Designing a nanobody against a DUF2922 domain-containing protein

A protein surface with few charged groups poses a problem of fit: nonpolar side chains must be covered closely enough to exclude water, and any polar groups buried with them need new hydrogen-bond partners. Here that surface is formed by a strand, a helix and a loop of a DUF2922 domain-containing protein from Eubacteriales.

Target sequence: MKGGIFKMADKSLVMTFINQEGTRANITLPGVKDNITQQEVSVVMDTIIAGNVFASSGGDLLSKHSAQVTERNVTELNVR

Starting nanobody: QVQLVESGGGLVQAGGSLRLSCGASGTTSRFFLMGWYRQASGKQRELVASIIMESYTYYADSVKGRFTISRDNAKNTVYLQMNSLKPEDTAVYYCKAAGTRNGVPGVYWGQGTQVTVSS

Predicted complex (target, then binder):
């Protein structure tokens, strides 16, 4: 395997909520900053709940379940 | 305090287009969540479209493909481009914005702007 590759980090925030029916609903935000903190995420999730701007199949979002940051790294290979 | 002001409503023929704007005053803080609701006479207010930050968008099925939400973060402004309007789109359209003040969520509504689509 040879050089000439560039890595691109692409972080997404996956936020999971519990709706009125008790089922999970996810909202994913792409392009989040590298140094996002637990407190920043918690406040964002609280604001999404308070804002009530999403319809889920199980009703309004009531509480926070979990959150995770996912990262996609792409390494292009020179195959010529 | 914080005021949201809608503009761009009016009377339009079916098949036409309108662009709604909603600007915030009374704060320099950015709202990270903004959206549009509508309420037709005698019906419940319904979510039409929303945007989180600059990227995550949601559309109600009834407007998908016809309406586009966008925002200008520098101006604390959200837009709703409404194309291919139908009589059933007739409603009062409300802007909603949410953000934080000192770590506390705040949610704000505009006063509404009338959109009337004639056949």
């Amino acid at each position: 395997m040879k050089g000439g590759i560039f890595k691109m980090a692409d972080k997404s925030l996956v936020m999971t909520f519990i709706n009125q029916e008790g089922t999970r609903a996810n909202i994913t935000l792409p392009g989040v900053k590298d140094n996002i903190t637990q407190q920043e995420v918690s406040v964002v999730m609280d604001t999404i709940i308070a804002g009530n701007v999403f319809a889920s199949s199980g009703g309004d979002l009531l509480s926070k379940h979990s959150a995770q940051v996912t990262e996609r790294n792409v390494t292009e290979l020179n195959v010529r | 305090q914080v005021q949201l002001v809608e503009s761009g409503g009016g009377l339009v023929q079916a098949g036409g287009s309108l662009r709604l704007s909603c600007g915030a005053s009374g704060t320099t803080s950015r709202f990270f969540l903004m959206g549009w609701y509508r309420q037709a006479s005698g019906k419940q207010r319904e979510l039409v479209a929303s945007i989180i930050m600059e990227s995550y968008t949601y559309y109600a099925d009834s407007v998908k493909g016809r309406f586009t939400i966008s925002r200008d973060n520098a101006k604390n402004t959200v837009y709703l481009q409404m194309n291919s309007l139908k009589p059933e789109d007739t409603a009062v359209y409300y802007c909603k914005a949410a953000g934080t003040r000192n770590g506390v969520p705040g949610v704000y509504w505009g006063q509404g702007t009338q959109v009337t689509v004639s056949s």

Every structure and outcome below comes from computation, and nothing was measured. Residues are numbered sequentially along each chain, without an antibody numbering scheme. The starting nanobody, which cannot be placed reliably on the target, is the first running best, and each design modifies the running best of the moment.

1. I52L+M53L, in CDR2, is predicted to be neutral. Both substitutions alter side-chain shape while keeping the loop nonpolar. No reliable binding mode emerges before or after, so there are no contacts to compare, and the starting sequence stays.

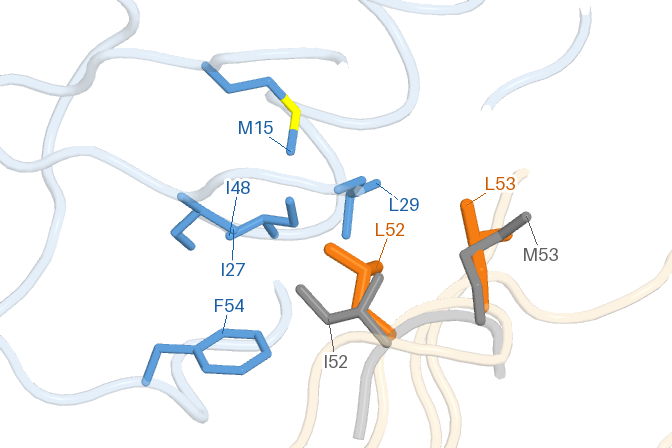
I52L+M53L, with old side chains in gray, new ones in orange, and target residues including Leu29, Ile48 and Phe54 in blue. Throughout, dashed lines are the polar contacts of just the one model drawn; the text follows the consensus of the predictions, so the two can differ.

2. I52L+Y58Q ranks far higher and becomes the running best. The nanobody now takes a defined position, with its Leu52 against target Leu29, Ile48 and Phe54. Its Gln58 lies on target Phe54 and Ala55 and hydrogen-bonds to the Ala55 backbone. Nonpolar packing beside a directional bond plausibly fixes the orientation, although neither substitution is tested alone.

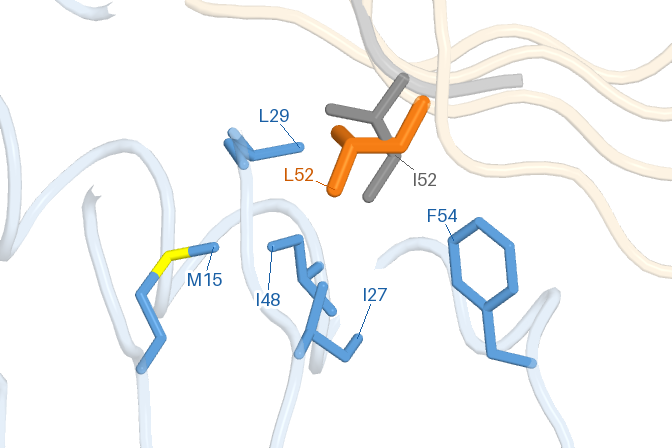
I52L beside target Leu29, Ile48 and Phe54.

3. G99Y+T100S, in CDR3, ranks about level with the running best and is not kept. Binder Tyr99 only grazes target Thr47, as glycine did, while position 100 trades packing on target Val43 for light contact with Val43 and Thr47. The added ring apparently finds little to cover.

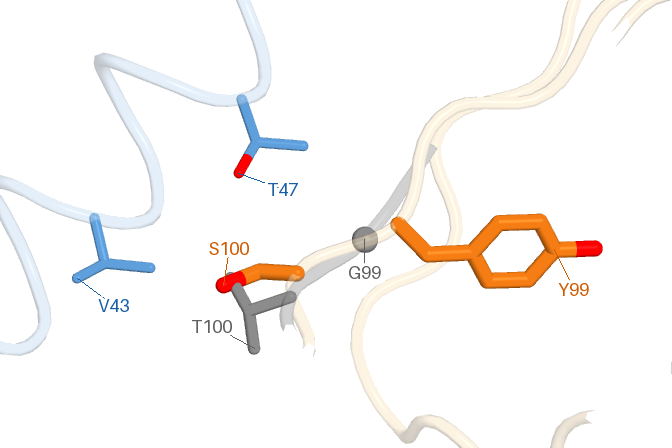
G99Y+T100S with target Val43 and Thr47.

4. S50R+G103A is predicted to be strongly deleterious, leaving no dependable pose. Binder Ser50 had fitted against target Val53 and Phe54 and hydrogen-bonded to the Val53 backbone, whereas binder Gly103 only brushed target Val43. Arginine may be too long for the serine's space, though losing the glycine could also matter.

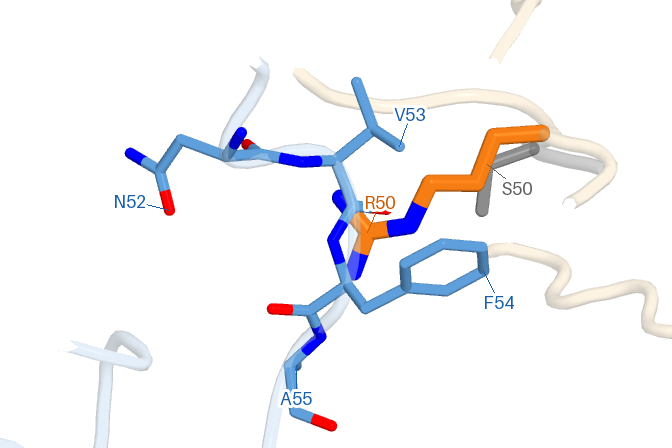
S50R near target Asn52, Val53, Phe54 and Ala55.

5. With L33R+S55R+Y56G, the design ranks far lower, and its placement becomes uncertain. Binder Leu33 had covered target Gly51, Val53 and Phe54, and binder Tyr56 had met target Ile27 and Phe54; position 55 made only slight contact. Putting charge against nonpolar groups and removing a ring are both plausible costs.

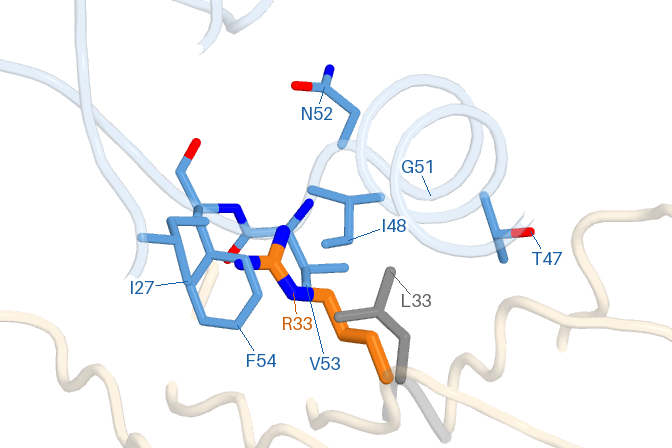
L33R with target Gly51, Val53, Phe54 and their neighbours.

6. S50Y+Y56F+K96S also ranks far lower, with no settled pose. Binder Ser50 and Lys96 had hydrogen-bonded to the target backbone at Val53 and Gly51, respectively. A much larger residue at 50 and a much shorter one at 96 probably cannot reproduce those bonds. The effect of losing the hydroxyl at 56 cannot be separated.

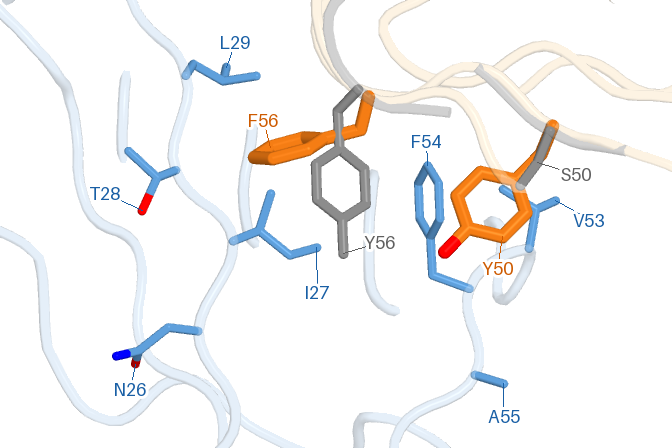
S50Y+Y56F beside target Ile27, Val53 and Phe54.

7. The pair Q58I+G103I is predicted to be strongly deleterious. Isoleucine has no side-chain amide to offer the backbone of target Ala55, and at binder position 103 it may restrict a flexible CDR3 turn. Either could explain why the complex is no longer well defined.

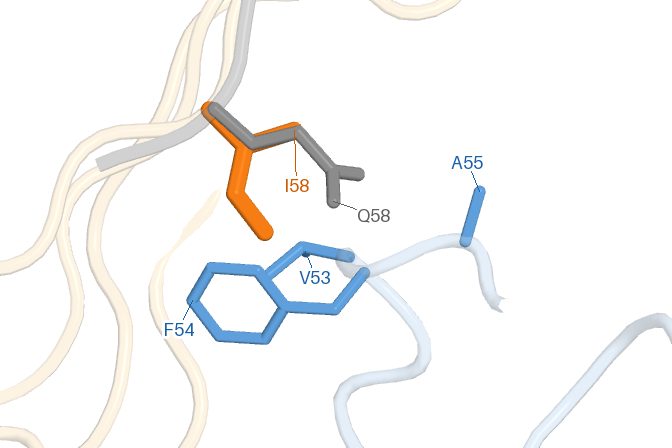
Q58I with target Val53, Phe54 and Ala55.

8. S50K+L52P ranks lower, and the nanobody docks differently. Its Lys50 rests on target Phe54 and Ala55 without the serine's backbone bond. Its Pro52 merely skims Ala55, where leucine had reached target Leu29, Ile48 and Phe54. The new arrangement seems a poor exchange for that packing.

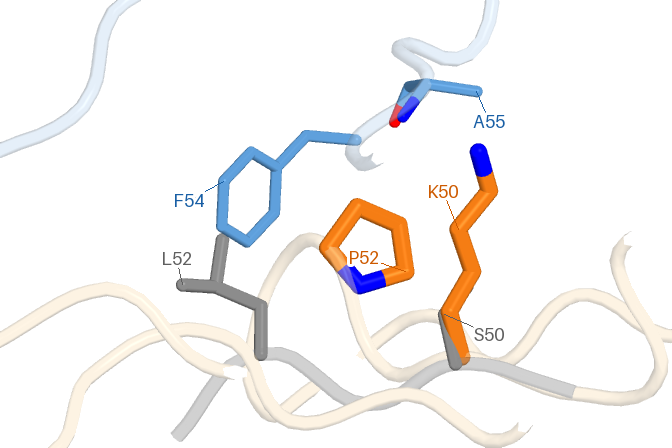
S50K+L52P near target Phe54 and Ala55.

9. L52I+Y56E+G103L ranks far lower and yields no trustworthy pose. Binder Leu52 and Tyr56 had both touched target Phe54. A carboxylate in place of the ring would be costly to strip of water there, but the other substitutions may share responsibility.

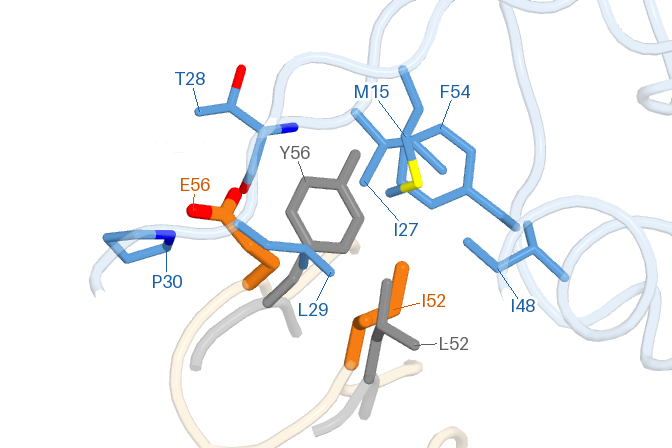
L52I+Y56E among target Ile27, Leu29, Ile48 and Phe54.

10. L52I+N102G is predicted to be deleterious. Binder Ile52 keeps target Leu29 and Ile48 but exchanges Phe54 for Ile27. Binder Leu33 gains target Thr47 while losing Gly51 and Phe54, and binder Tyr37 loses target Val53. Position 102 has no persistent contact either way, which suggests, without proving, that branching nearer the backbone at 52 disturbs the fit.

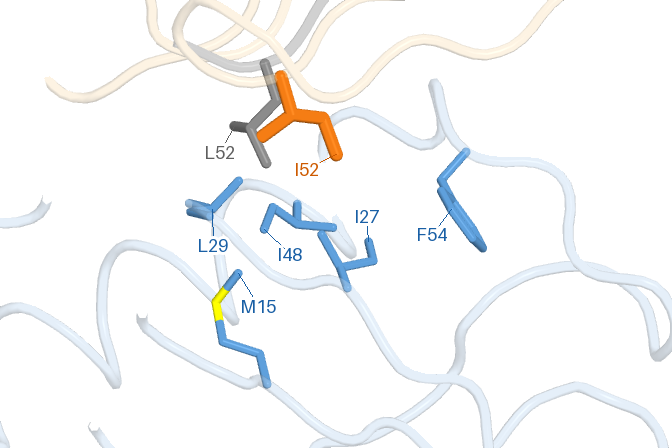
L52I with target Ile27, Leu29, Ile48 and Phe54.

11. M53V+S55P ranks far lower, and the binding mode is unresolved. Binder Met53 had spanned target Leu29 and Val44, linking strand and helix, while binder Ser55 lightly touched target Leu29 and Pro30. Valine may lack the reach, and proline may distort CDR2.

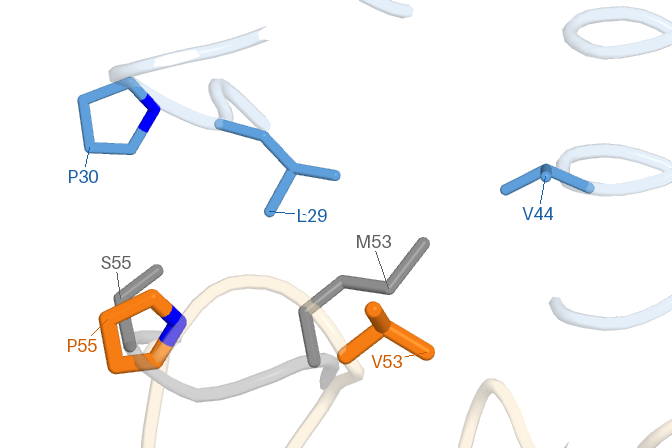
M53V+S55P beside target Leu29, Pro30 and Val44.

12. Q58T+K96F+G99N is predicted to be strongly deleterious. Binder Gln58 and Lys96 had bonded to the target backbone at Ala55 and Gly51. Threonine is shorter than glutamine and a phenyl ring cannot replace an amino group, so both bonds are probably forfeited, though no reliable pose remains to inspect.

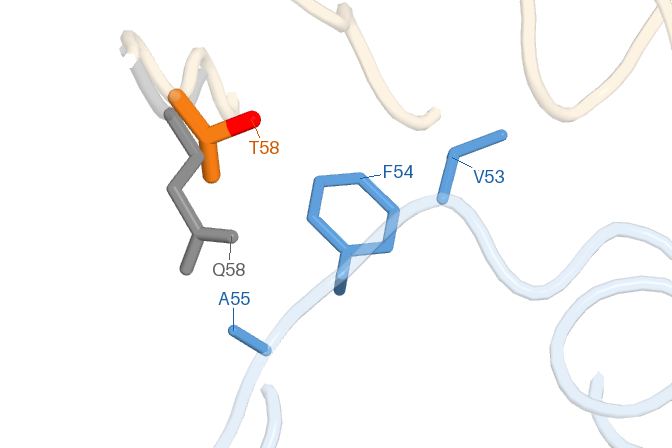
Q58T near target Val53, Phe54 and Ala55.

13. In CDR1, F32K+L33N ranks far lower and leaves the docking undetermined. Binder Phe32 had lain on Val44 and Thr47 of the target helix, with binder Leu33 on target Gly51, Val53 and Phe54. Charged or polar replacements likely cover this surface poorly. Design 2 remains the running best.

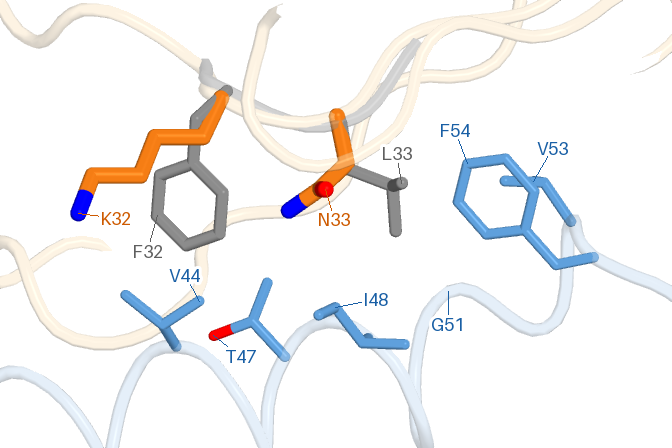
F32K+L33N with target Val44, Thr47, Val53 and Phe54.

14. L33V+G99Y+T100S is predicted to be beneficial, and all three substitutions carry forward. The last two were neutral in design 3, which points to L33V, at least in this combination. Binder Val33 keeps target Phe54 and trades Gly51 and Val53 for Thr47 and Ile48, suggesting that the smaller side chain seats better against the helix. Binder Pro105 also gains target Ala50, while binder Gln58 loses its packing on target Ala55 but retains the hydrogen bond.

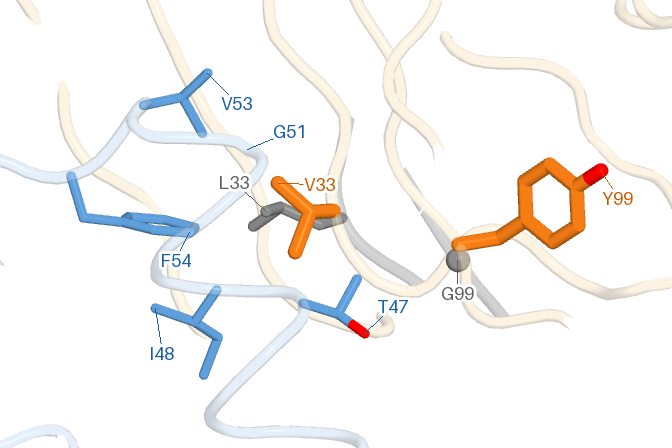
L33V+G99Y beside target Thr47, Ile48 and Phe54.

15. V33Y+Y99Q ranks far lower than the new running best, with no credible pose. Binder Tyr99 had only grazed target Thr47, so the likelier cause is a tyrosine at 33 crowding the space valine occupied among target Thr47, Ile48 and Phe54.

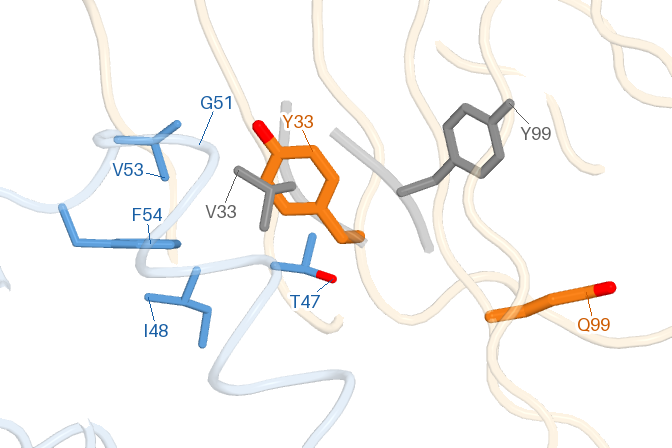
V33Y+Y99Q with target Thr47, Ile48 and Phe54.

16. Q58Y+S100N is predicted to be strongly deleterious. The restored binder Tyr58 lies against target Phe54 and Ala55 but lacks glutamine's backbone bond, while binder Asn100 meets target Val43 more fully than serine did. Added packing apparently does not repay the lost bond, although asparagine may carry its own cost.

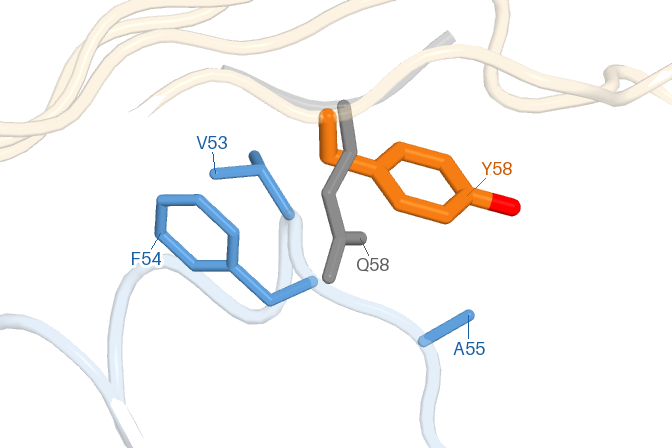
Q58Y beside target Val53, Phe54 and Ala55.

17. Y56I+Q58L+V107S ranks far lower. Binder Leu58 keeps target Phe54 but loses the bond to Ala55, and binder Ile56 keeps Phe54 while shifting from target Ile27 to Leu29 and Pro30. Binder Ser107 replaces packing on target Ala50 with a backbone hydrogen bond. Elsewhere, binder Val33 trades target Thr47 for Val53, and binder Met53 leaves target Val44, so a looser hold on the helix may add to the loss.

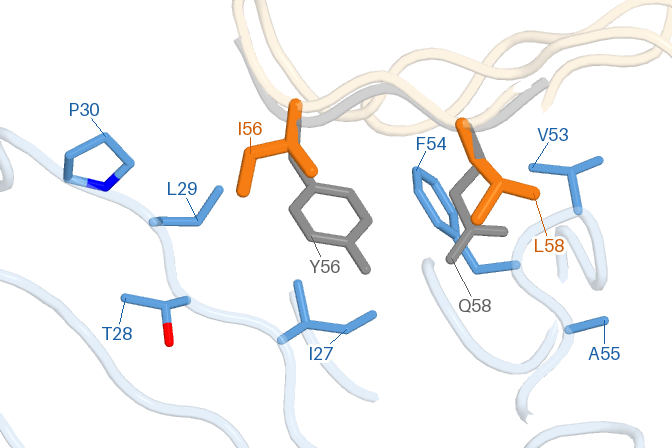
Y56I+Q58L among target Ile27, Leu29, Pro30, Phe54 and Ala55.

18. A98N+S100E is predicted to be strongly deleterious, and the nanobody cannot be placed with confidence. Its Ala98 had lightly touched target Thr47 and Gly51, and its Ser100 target Val43 and Thr47. Such slight contacts explain little, though larger polar groups may fit poorly so near the helix.

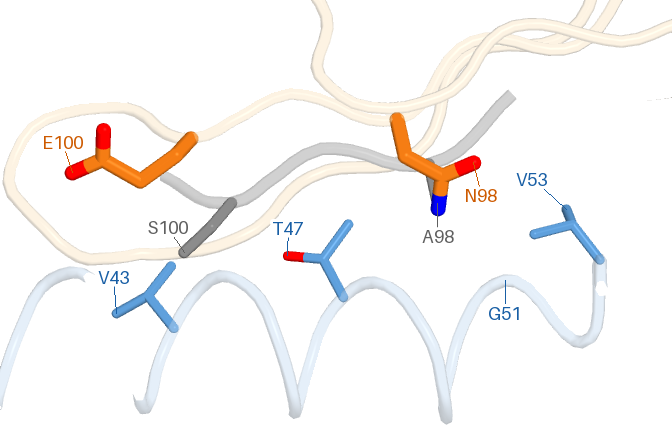
A98N+S100E near target Val43, Thr47 and Gly51.

19. Y99L+G106L ranks higher and becomes the running best. Binder Leu99 brushes target Thr47 just as tyrosine did, and binder position 106 has no lasting target contact before or after. The contacts do not explain the gain.

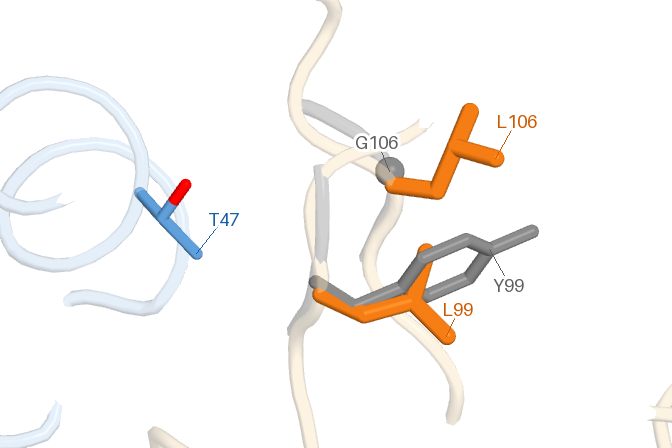
Y99L+G106L with target Thr47.

Design 19 is the best overall. It carries L33V+I52L+Y58Q+G99L+T100S+G106L, ranks far higher than the start, and has a confidently predicted interface.

Final sequence: QVQLVESGGGLVQAGGSLRLSCGASGTTSRFFVMGWYRQASGKQRELVASILMESYTQYADSVKGRFTISRDNAKNTVYLQMNSLKPEDTAVYYCKAALSRNGVPLVYWGQGTQVTVSS

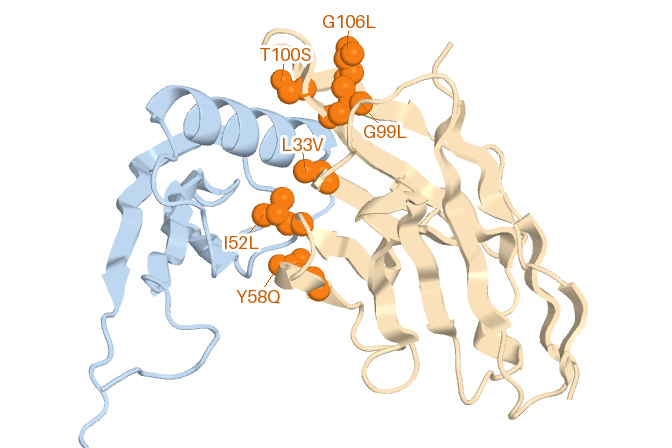
The final complex, with the target pale blue, the binder pale orange, and side chains that differ from the start as orange spheres.

The predictions favor a binder that covers this target's nonpolar surface with closely fitted side chains. Binder Leu52 sits among target Leu29, Ile48 and Phe54, supported by the long Met53 and aromatic Tyr56 of CDR2. The binder's aromatic Phe32, compact Val33, Pro105 and Val107 line the target helix, and its framework Leu47 meets target Val53.

They also favor polar side chains that reach the backbone in and beside the target loop: binder Lys96, Tyr37, Ser50 and Gln58 bond to target Gly51, Asn52, Val53 and Ala55, respectively. Because substitutions were made in groups, the cautions are inferences. The predictions disfavor bulk at binder position 50, large polar or charged groups at 33, charge at 32 or 56, isoleucine at 52, proline at 52 or 55, and replacements at 58 or 96 that give up a backbone hydrogen bond.